The target is the putative beta-lactamase-inhibitor-like PepSY-like domain-containing protein from Prolixibacter.

Target sequence: MKTTFLLLAFLGMSLSVHAQKSVLPNAVADAFSQKFPNAQKVRWNQEEANEWEAEFYLSGVETSASFNPNGKWLETETEISKRSLPAAVKNTLGRQFAGYKTGEVSIIDSPTFSGYEIELKKKDQALEVQLTKDGMLKNKRILKDGEDND

Starting minibinder: QGFNPFLLFEISRVVLQRAEDIVKTFEPKDEKQRKRLAVLAAKAPQLKKALDTGSEDDPDSVALVRKLLGEVLQAIINLQAAVAEAEAAAQ

Predicted starting complex, target first:
């Protein structure tokens, strides 16, 4: 009911811009530093309220690691050249995914899976597959880009 | 705690491949570059042997791969620095 509305509205705009980003929890920072002591050029993102992602370099190789707010490690992803895929993985791609072009390739390490995550592309379709180092298919999913429906 | 053994071994294979490519294709332009390349050429086979004969389930293998990965990385960094110094001096 007073002129203070105009000041709060102006400060509210500034606060809204700054409020889009949470402060990195100490538990996450500590868990990361302990797990990846040689990490370089670390950048942090919050994917959701329950997930913090570090993007960094290990030995010139682009890597990401995800943690919950309590510092529990969820997943590590290291991008690699498709030349570095094990022969067993390349063989499975050629047999089971003929006609797909290989896109981004990563090493994935998590509590429930360790292996390779491979983007496969065919025209306007994209798949993400997870293979063990021995070439065993463990997961396949359609990427969700542009799949949000009205 | 560092890398878990699976990630350590797979990243080390990637770094080894980069080291081997450098040793195969890089042409040193001065004595400093030649010396740095020689260090990398000596270290890369040691990492390869440790990966080929080791196991991610064996703590001694894990410790050895971790040590040799660090040495190969440092050798790559040192060579890159020598190249950057030579390029700066030529400008």
């Amino acid at each position: 009911m007073k002129t203070t509305f105009l000041l709060l509205a102006f400060l509210g705009m500034s606060l809204s811009v700054h409020a889009q980003k949470s402060v990195l929890p100490n538990a996450v920072a500590d868990a990361f530093s302990q797990k990846f002591p040689n990490a370089q050029k670390v950048r942090w993102n919050q994917e959701e309220a329950n997930e913090w992602e570090a993007e960094f370099y290990l030995s010139g190789v682009e890597t990401s690691a995800s943690f919950n707010p309590n510092g529990k490690w969820l997943e590590t992803e290291t991008e690699i050249s498709k030349r570095s895929l094990p022969a067993a993985v390349k063989n499975t791609l050629g047999r089971q995914f003929a006609g797909y072009k290989t896109g981004e390739v990563s090493i994935i390490d998590s509590p429930t899976f360790s292996g390779y995550e491979i983007e496969l592309k065919k025209k306007d379709q994209a798949l993400e597959v997870q293979l063990t180092k021995d070439g065993m298919l463990k997961n396949k999913r359609i990427l969700k880009d542009g799949e949000d429906n009205d | 705690q560092g890398f878990n053994p699976f990630l350590l071994f797979e990243i080390s294979r990637v770094v080894l491949q980069r080291a081997e490519d450098i040793v195969k294709t890089f042409e040193p332009k001065d004595e400093k570059q030649r010396k740095r390349l020689a260090v990398l050429a000596a270290k890369a086979p040691q990492l390869k042997k440790a990966l080929d004969t080791g196991s991610e389930d064996d703590p001694d293998s894990v410790a050895l791969v971790r040590k040799l990965l660090g040495e190969v990385l440092q050798a790559i960094i040192n060579l890159q620095a020598a190249v950057a110094e030579a390029e700066a001096a030529a400008q």

All structures and outcomes here are computational predictions rather than measurements.

The first candidate carries Glu56His, in a binder loop where the glutamate forms a salt bridge with target Lys133. Predicted binding goes down, and the binder can no longer be placed reliably. A mostly neutral histidine probably cannot replace the charge pairing.

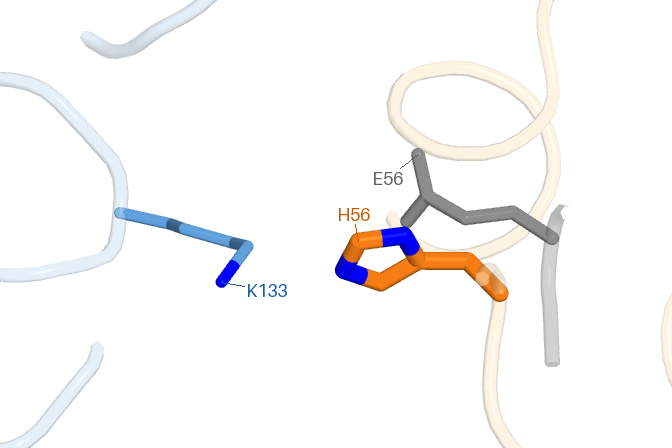
Glu56His beside target Lys133, with the old side chain gray, the new one orange and the target blue. Each close-up shows one of several predicted models, with close polar atoms joined by dashes; some don't hold up in repeat predictions, and the text doesn't count them.

Glu56Arg replaces the same partner of target Lys133 with a long, basic side chain. This swap is expected to weaken binding, and the modelled placement is uncertain. Arginine may repel the lysine, though the loss of the acid could explain both results here.

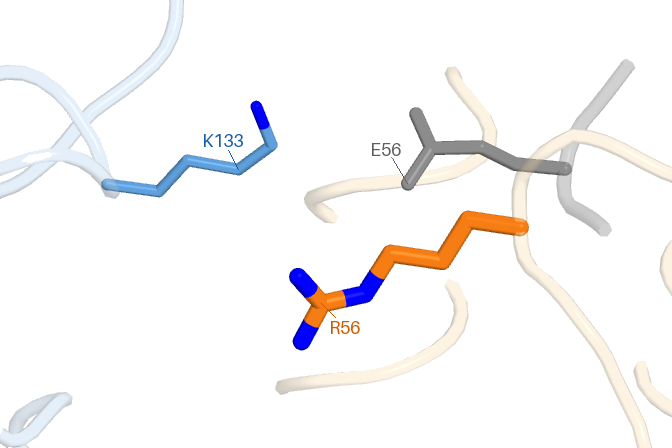
Glu56Arg beside target Lys133.

Phe6Tyr and Asp21Gln come together in helix 1. Phe6 rests against target Ile107, Asp109, Ser114, Gly115 and Lys133, while Asp21 has no consistent partner. Computed affinity falls. No dependable complex emerges, and this candidate cannot separate the two swaps.

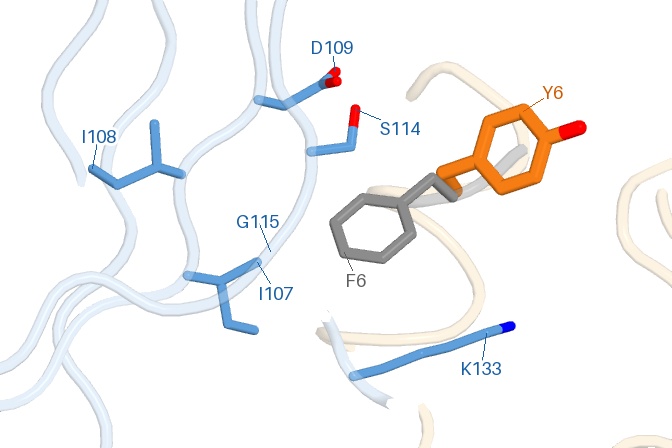
Phe6Tyr, laid onto the earlier design's pose, near target Ile107, Asp109, Ser114, Gly115 and Lys133.

Gln17Glu puts a charge on a helix 1 residue that hydrogen-bonds to target Ser84. According to the model, binding decreases. The binder's position is too uncertain for contacts to explain why.

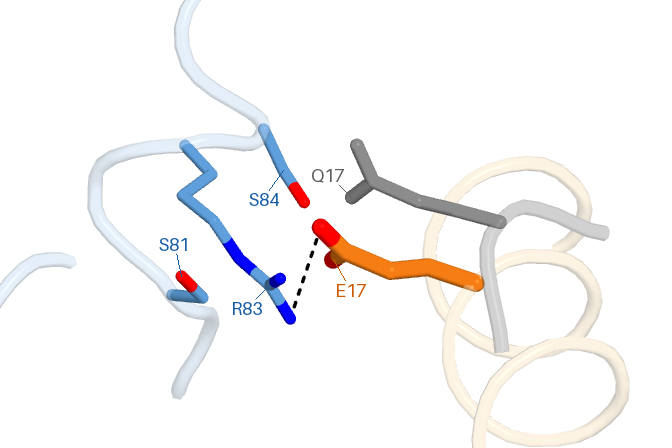
Gln17Glu with target Ser81, Arg83 and Ser84.

Ile11Tyr changes a helix 1 side chain that leans on target Thr78. The predicted effect on binding is downward, with no well-defined arrangement of the two proteins. The ring may be too bulky for the space isoleucine occupies.

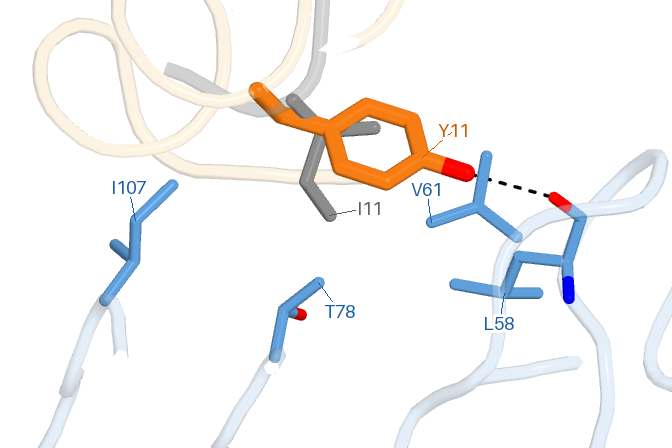
Ile11Tyr among target Leu58, Val61, Thr78 and Ile107.

One helical turn earlier, Leu7Tyr replaces a leucine touching target Thr76. Binding is predicted to be about the same, so the start remains the running best. The tyrosine keeps that contact, reaches target Ile107 and Asp109, and hydrogen-bonds to Thr78. Elsewhere, binder Val14 meets target Val61, and binder Gln74 and Ile77 engage target Asn38. However, the binder loses Gln17's bond to target Ser84 and Leu73's contact with target Ser59, so gains and losses plausibly cancel.

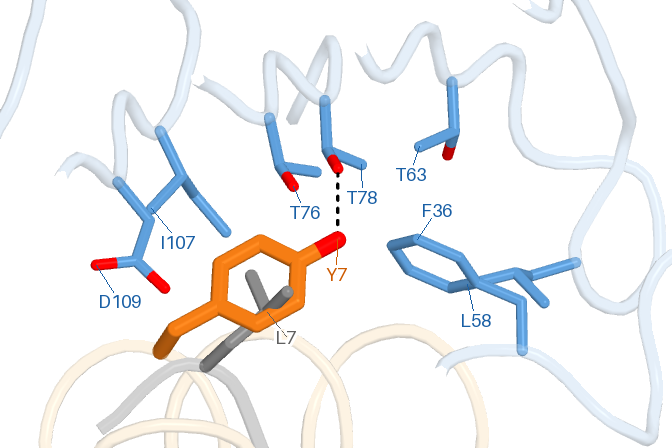
Leu7Tyr with target residues including Thr76, Thr78, Ile107 and Asp109.

Glu10Asp shortens a helix 1 acid that lies against target Ile107 and hydrogen-bonds to Tyr116. Expected affinity drops, and the model finds no convincing fit. Since the charge is preserved, glutamate's reach is probably what matters.

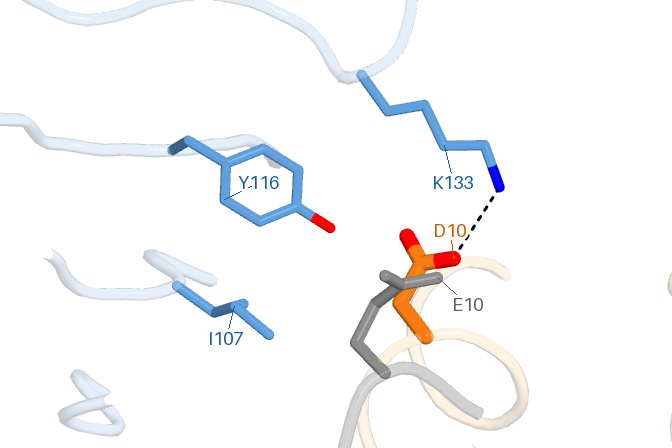
Glu10Asp with target Ile107, Tyr116 and Lys133.

The next candidate pairs Phe6Tyr with Gln17Met, altering the ring beside target Ile107 and Gly115 and the amide bonded to target Ser84. Modelled binding decreases, with the binder's placement unresolved. Methionine would be a poor hydrogen-bond partner for the serine, but either swap could be responsible.

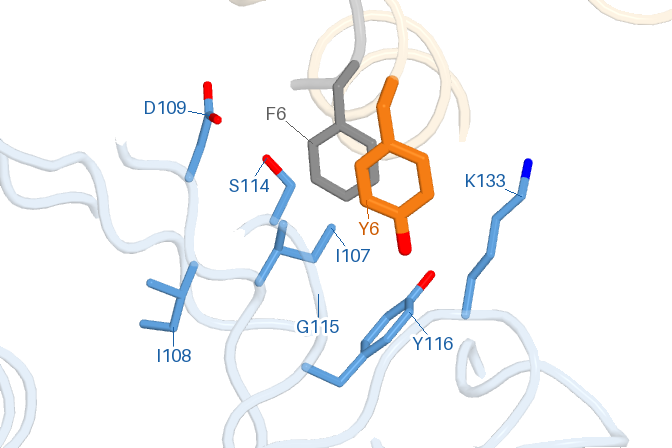
Phe6Tyr near target Ile107, Asp109, Gly115, Tyr116 and Lys133.

Phe6Tyr now appears alone, adding only a hydroxyl to the ring that covers target Ser114, Gly115 and their surroundings. Predicted binding moves down, again without a trustworthy placement. The site seems to have no room or no partner for that hydroxyl, which could also account for both earlier pairs containing it.

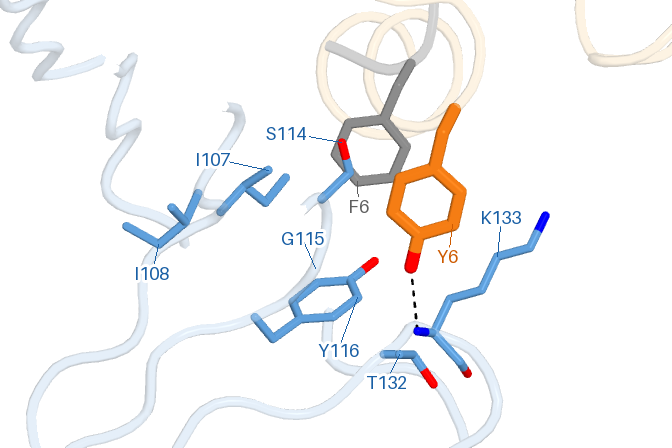
Phe6Tyr near target Ile107, Ser114, Gly115, Thr132 and Lys133.

Phe3Val with Phe6His changes that same helix 1 ring along with another, in the binder's N-terminal loop, that touches target Phe36. Together they are expected to make binding much weaker. No new contacts can be read with confidence. Lost hydrophobic surface is a likely cause, though neither swap's share is isolated.

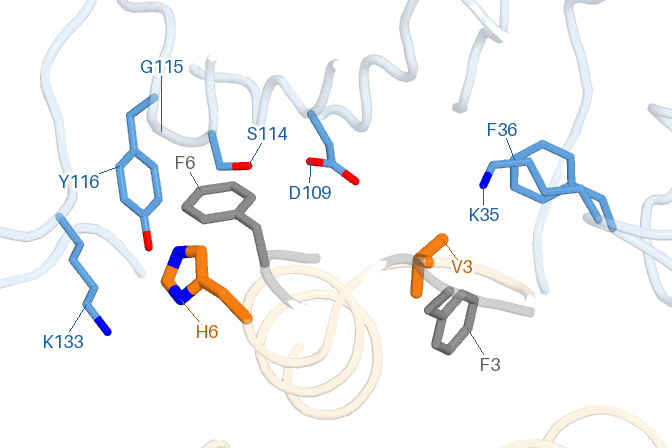
Phe3Val and Phe6His with target residues including Phe36, Asp109, Gly115 and Lys133.

Over in helix 3, Leu73His replaces a leucine lying against target Ser59. Computed affinity rises sharply, and this becomes the running best. Histidine keeps the contact and adds a hydrogen bond to the serine's backbone. Binder Ile11 and Val14 now touch target Val61, and binder Arg18 shifts its hydrogen bond from the backbone of target Ser59 to that of Gly60. A polar ring probably suits this loop because it can satisfy a backbone group that leucine can only cover.

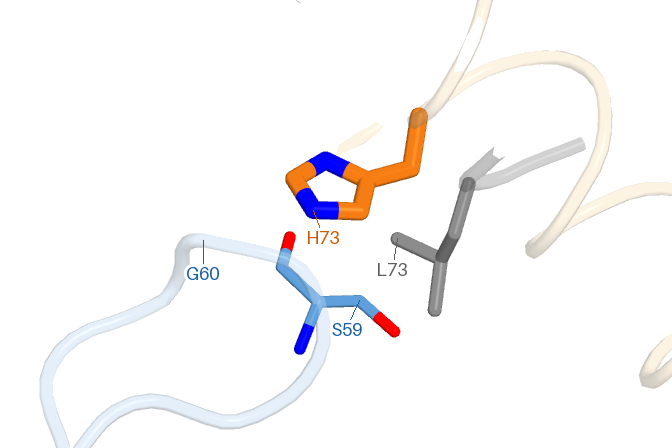
Leu73His beside target Ser59 and Gly60.

Gln17Glu returns on the His73 background, where the glutamine rests against target Arg83. According to the model, binding is essentially unaffected, and the swap is not kept. Glutamate retains the contact, adding a salt bridge to target Arg83 and a hydrogen bond to Ser84. The cost of stripping water from the charges may offset those gains.

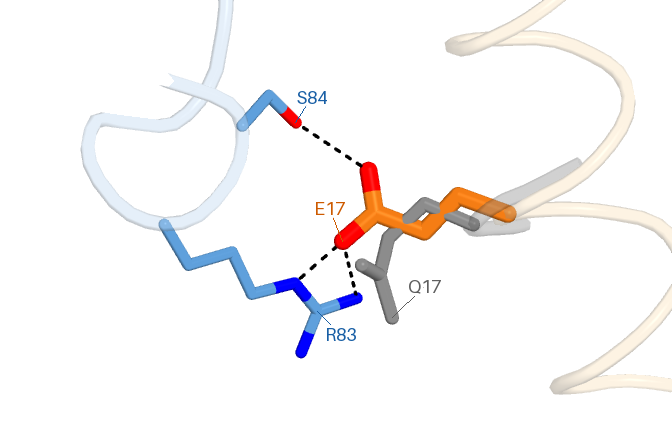
Gln17Glu with target Arg83 and Ser84.

Asn4Ser comes with Ala90Glu. Asn4, in the N-terminal loop, hydrogen-bonds to target Asp109, while Ala90, in helix 3, makes no lasting contact. Predicted binding moves up, and both swaps join the running best. Ser4 keeps the hydrogen bond, and Glu90, like the alanine, finds no regular partner. The smaller serine may fit more comfortably, but the contacts do not explain the gain, and neither swap can be credited alone.

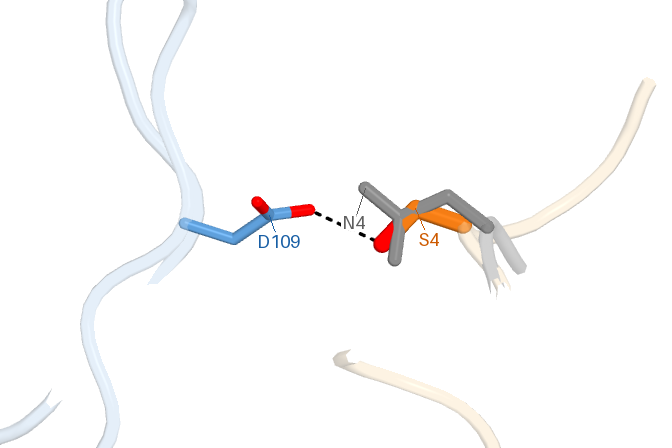
Asn4Ser beside target Asp109.

Phe3Ile replaces the loop ring, which in the running best touches target Phe36 and Leu58. This swap is predicted to tighten binding, and it is carried forward. Isoleucine stays against Phe36, gives up Leu58 and makes a backbone-to-backbone hydrogen bond with target Lys35. A compact hydrophobic side chain may let the two main chains approach more closely.

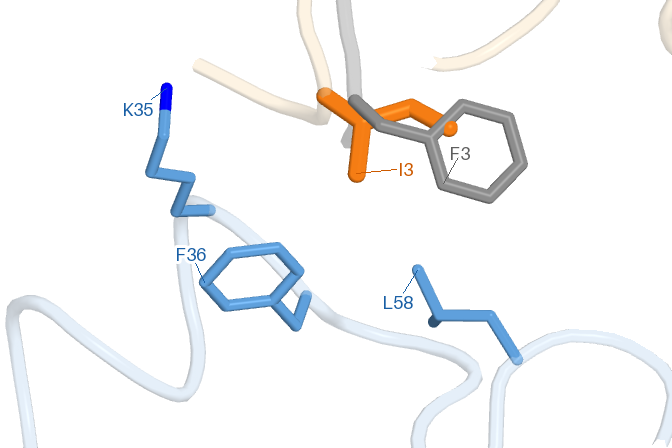
Phe3Ile with target Lys35, Phe36 and Leu58.

Gln17Glu is tried on this updated binder, whose glutamine both touches target Arg83 and hydrogen-bonds to Ser84. Expected affinity stays about level, so the running best stands. Glutamate keeps the hydrogen bond and trades packing against the arginine for a salt bridge, apparently an even exchange.

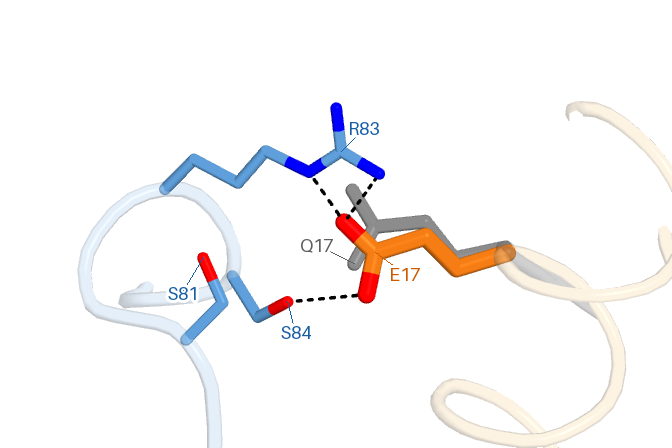
Gln17Glu near target Ser81, Arg83 and Ser84.

The best of the series carries Phe3Ile, Asn4Ser, Leu73His and Ala90Glu. Its interface is modelled with confidence, and it is predicted to bind far better than the start.

Final sequence: QGISPFLLFEISRVVLQRAEDIVKTFEPKDEKQRKRLAVLAAKAPQLKKALDTGSEDDPDSVALVRKLLGEVHQAIINLQAAVAEAEAAEQ

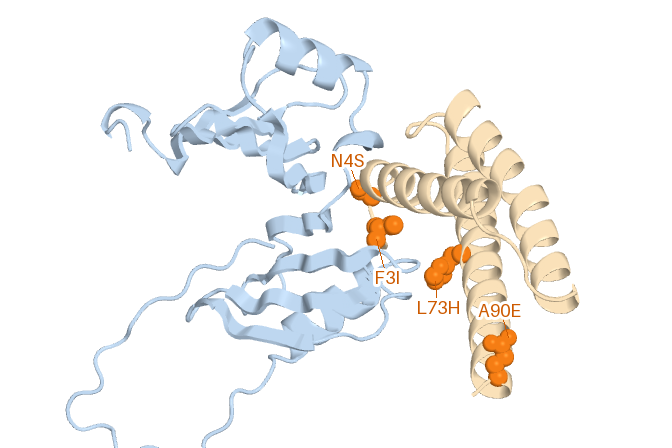
The whole final complex, with the target pale blue, the binder pale orange and side chains that differ from the start as orange spheres.

Against this target, the predictions favor a helix 1 that lays hydrophobic side chains across the strands and adjoining loops: binder Phe6 on target Ile107 and Gly115, Leu7 on Thr76, Ile11 on Val61 and Thr78, and Val14 on Val61 and Ile80. Around these they favor matched polar groups, with binder Glu10 reaching target Tyr116, Glu56 pairing with Lys133, and His73 bonding to the backbone of Ser59. Binder Arg18 and Asp21 add links to target Gly60 and Arg83, respectively. In the models, the binder's N-terminal loop does best with isoleucine at position 3, against target Phe36, and a hydrogen-bond donor at position 4, facing target Asp109.

On the binder, the predictions argue against tyrosine at position 6 or 11, a shorter acid at 10, and histidine or arginine at 56. Tyrosine at 7 and glutamate at 17 can make new contacts, but neither improves predicted binding.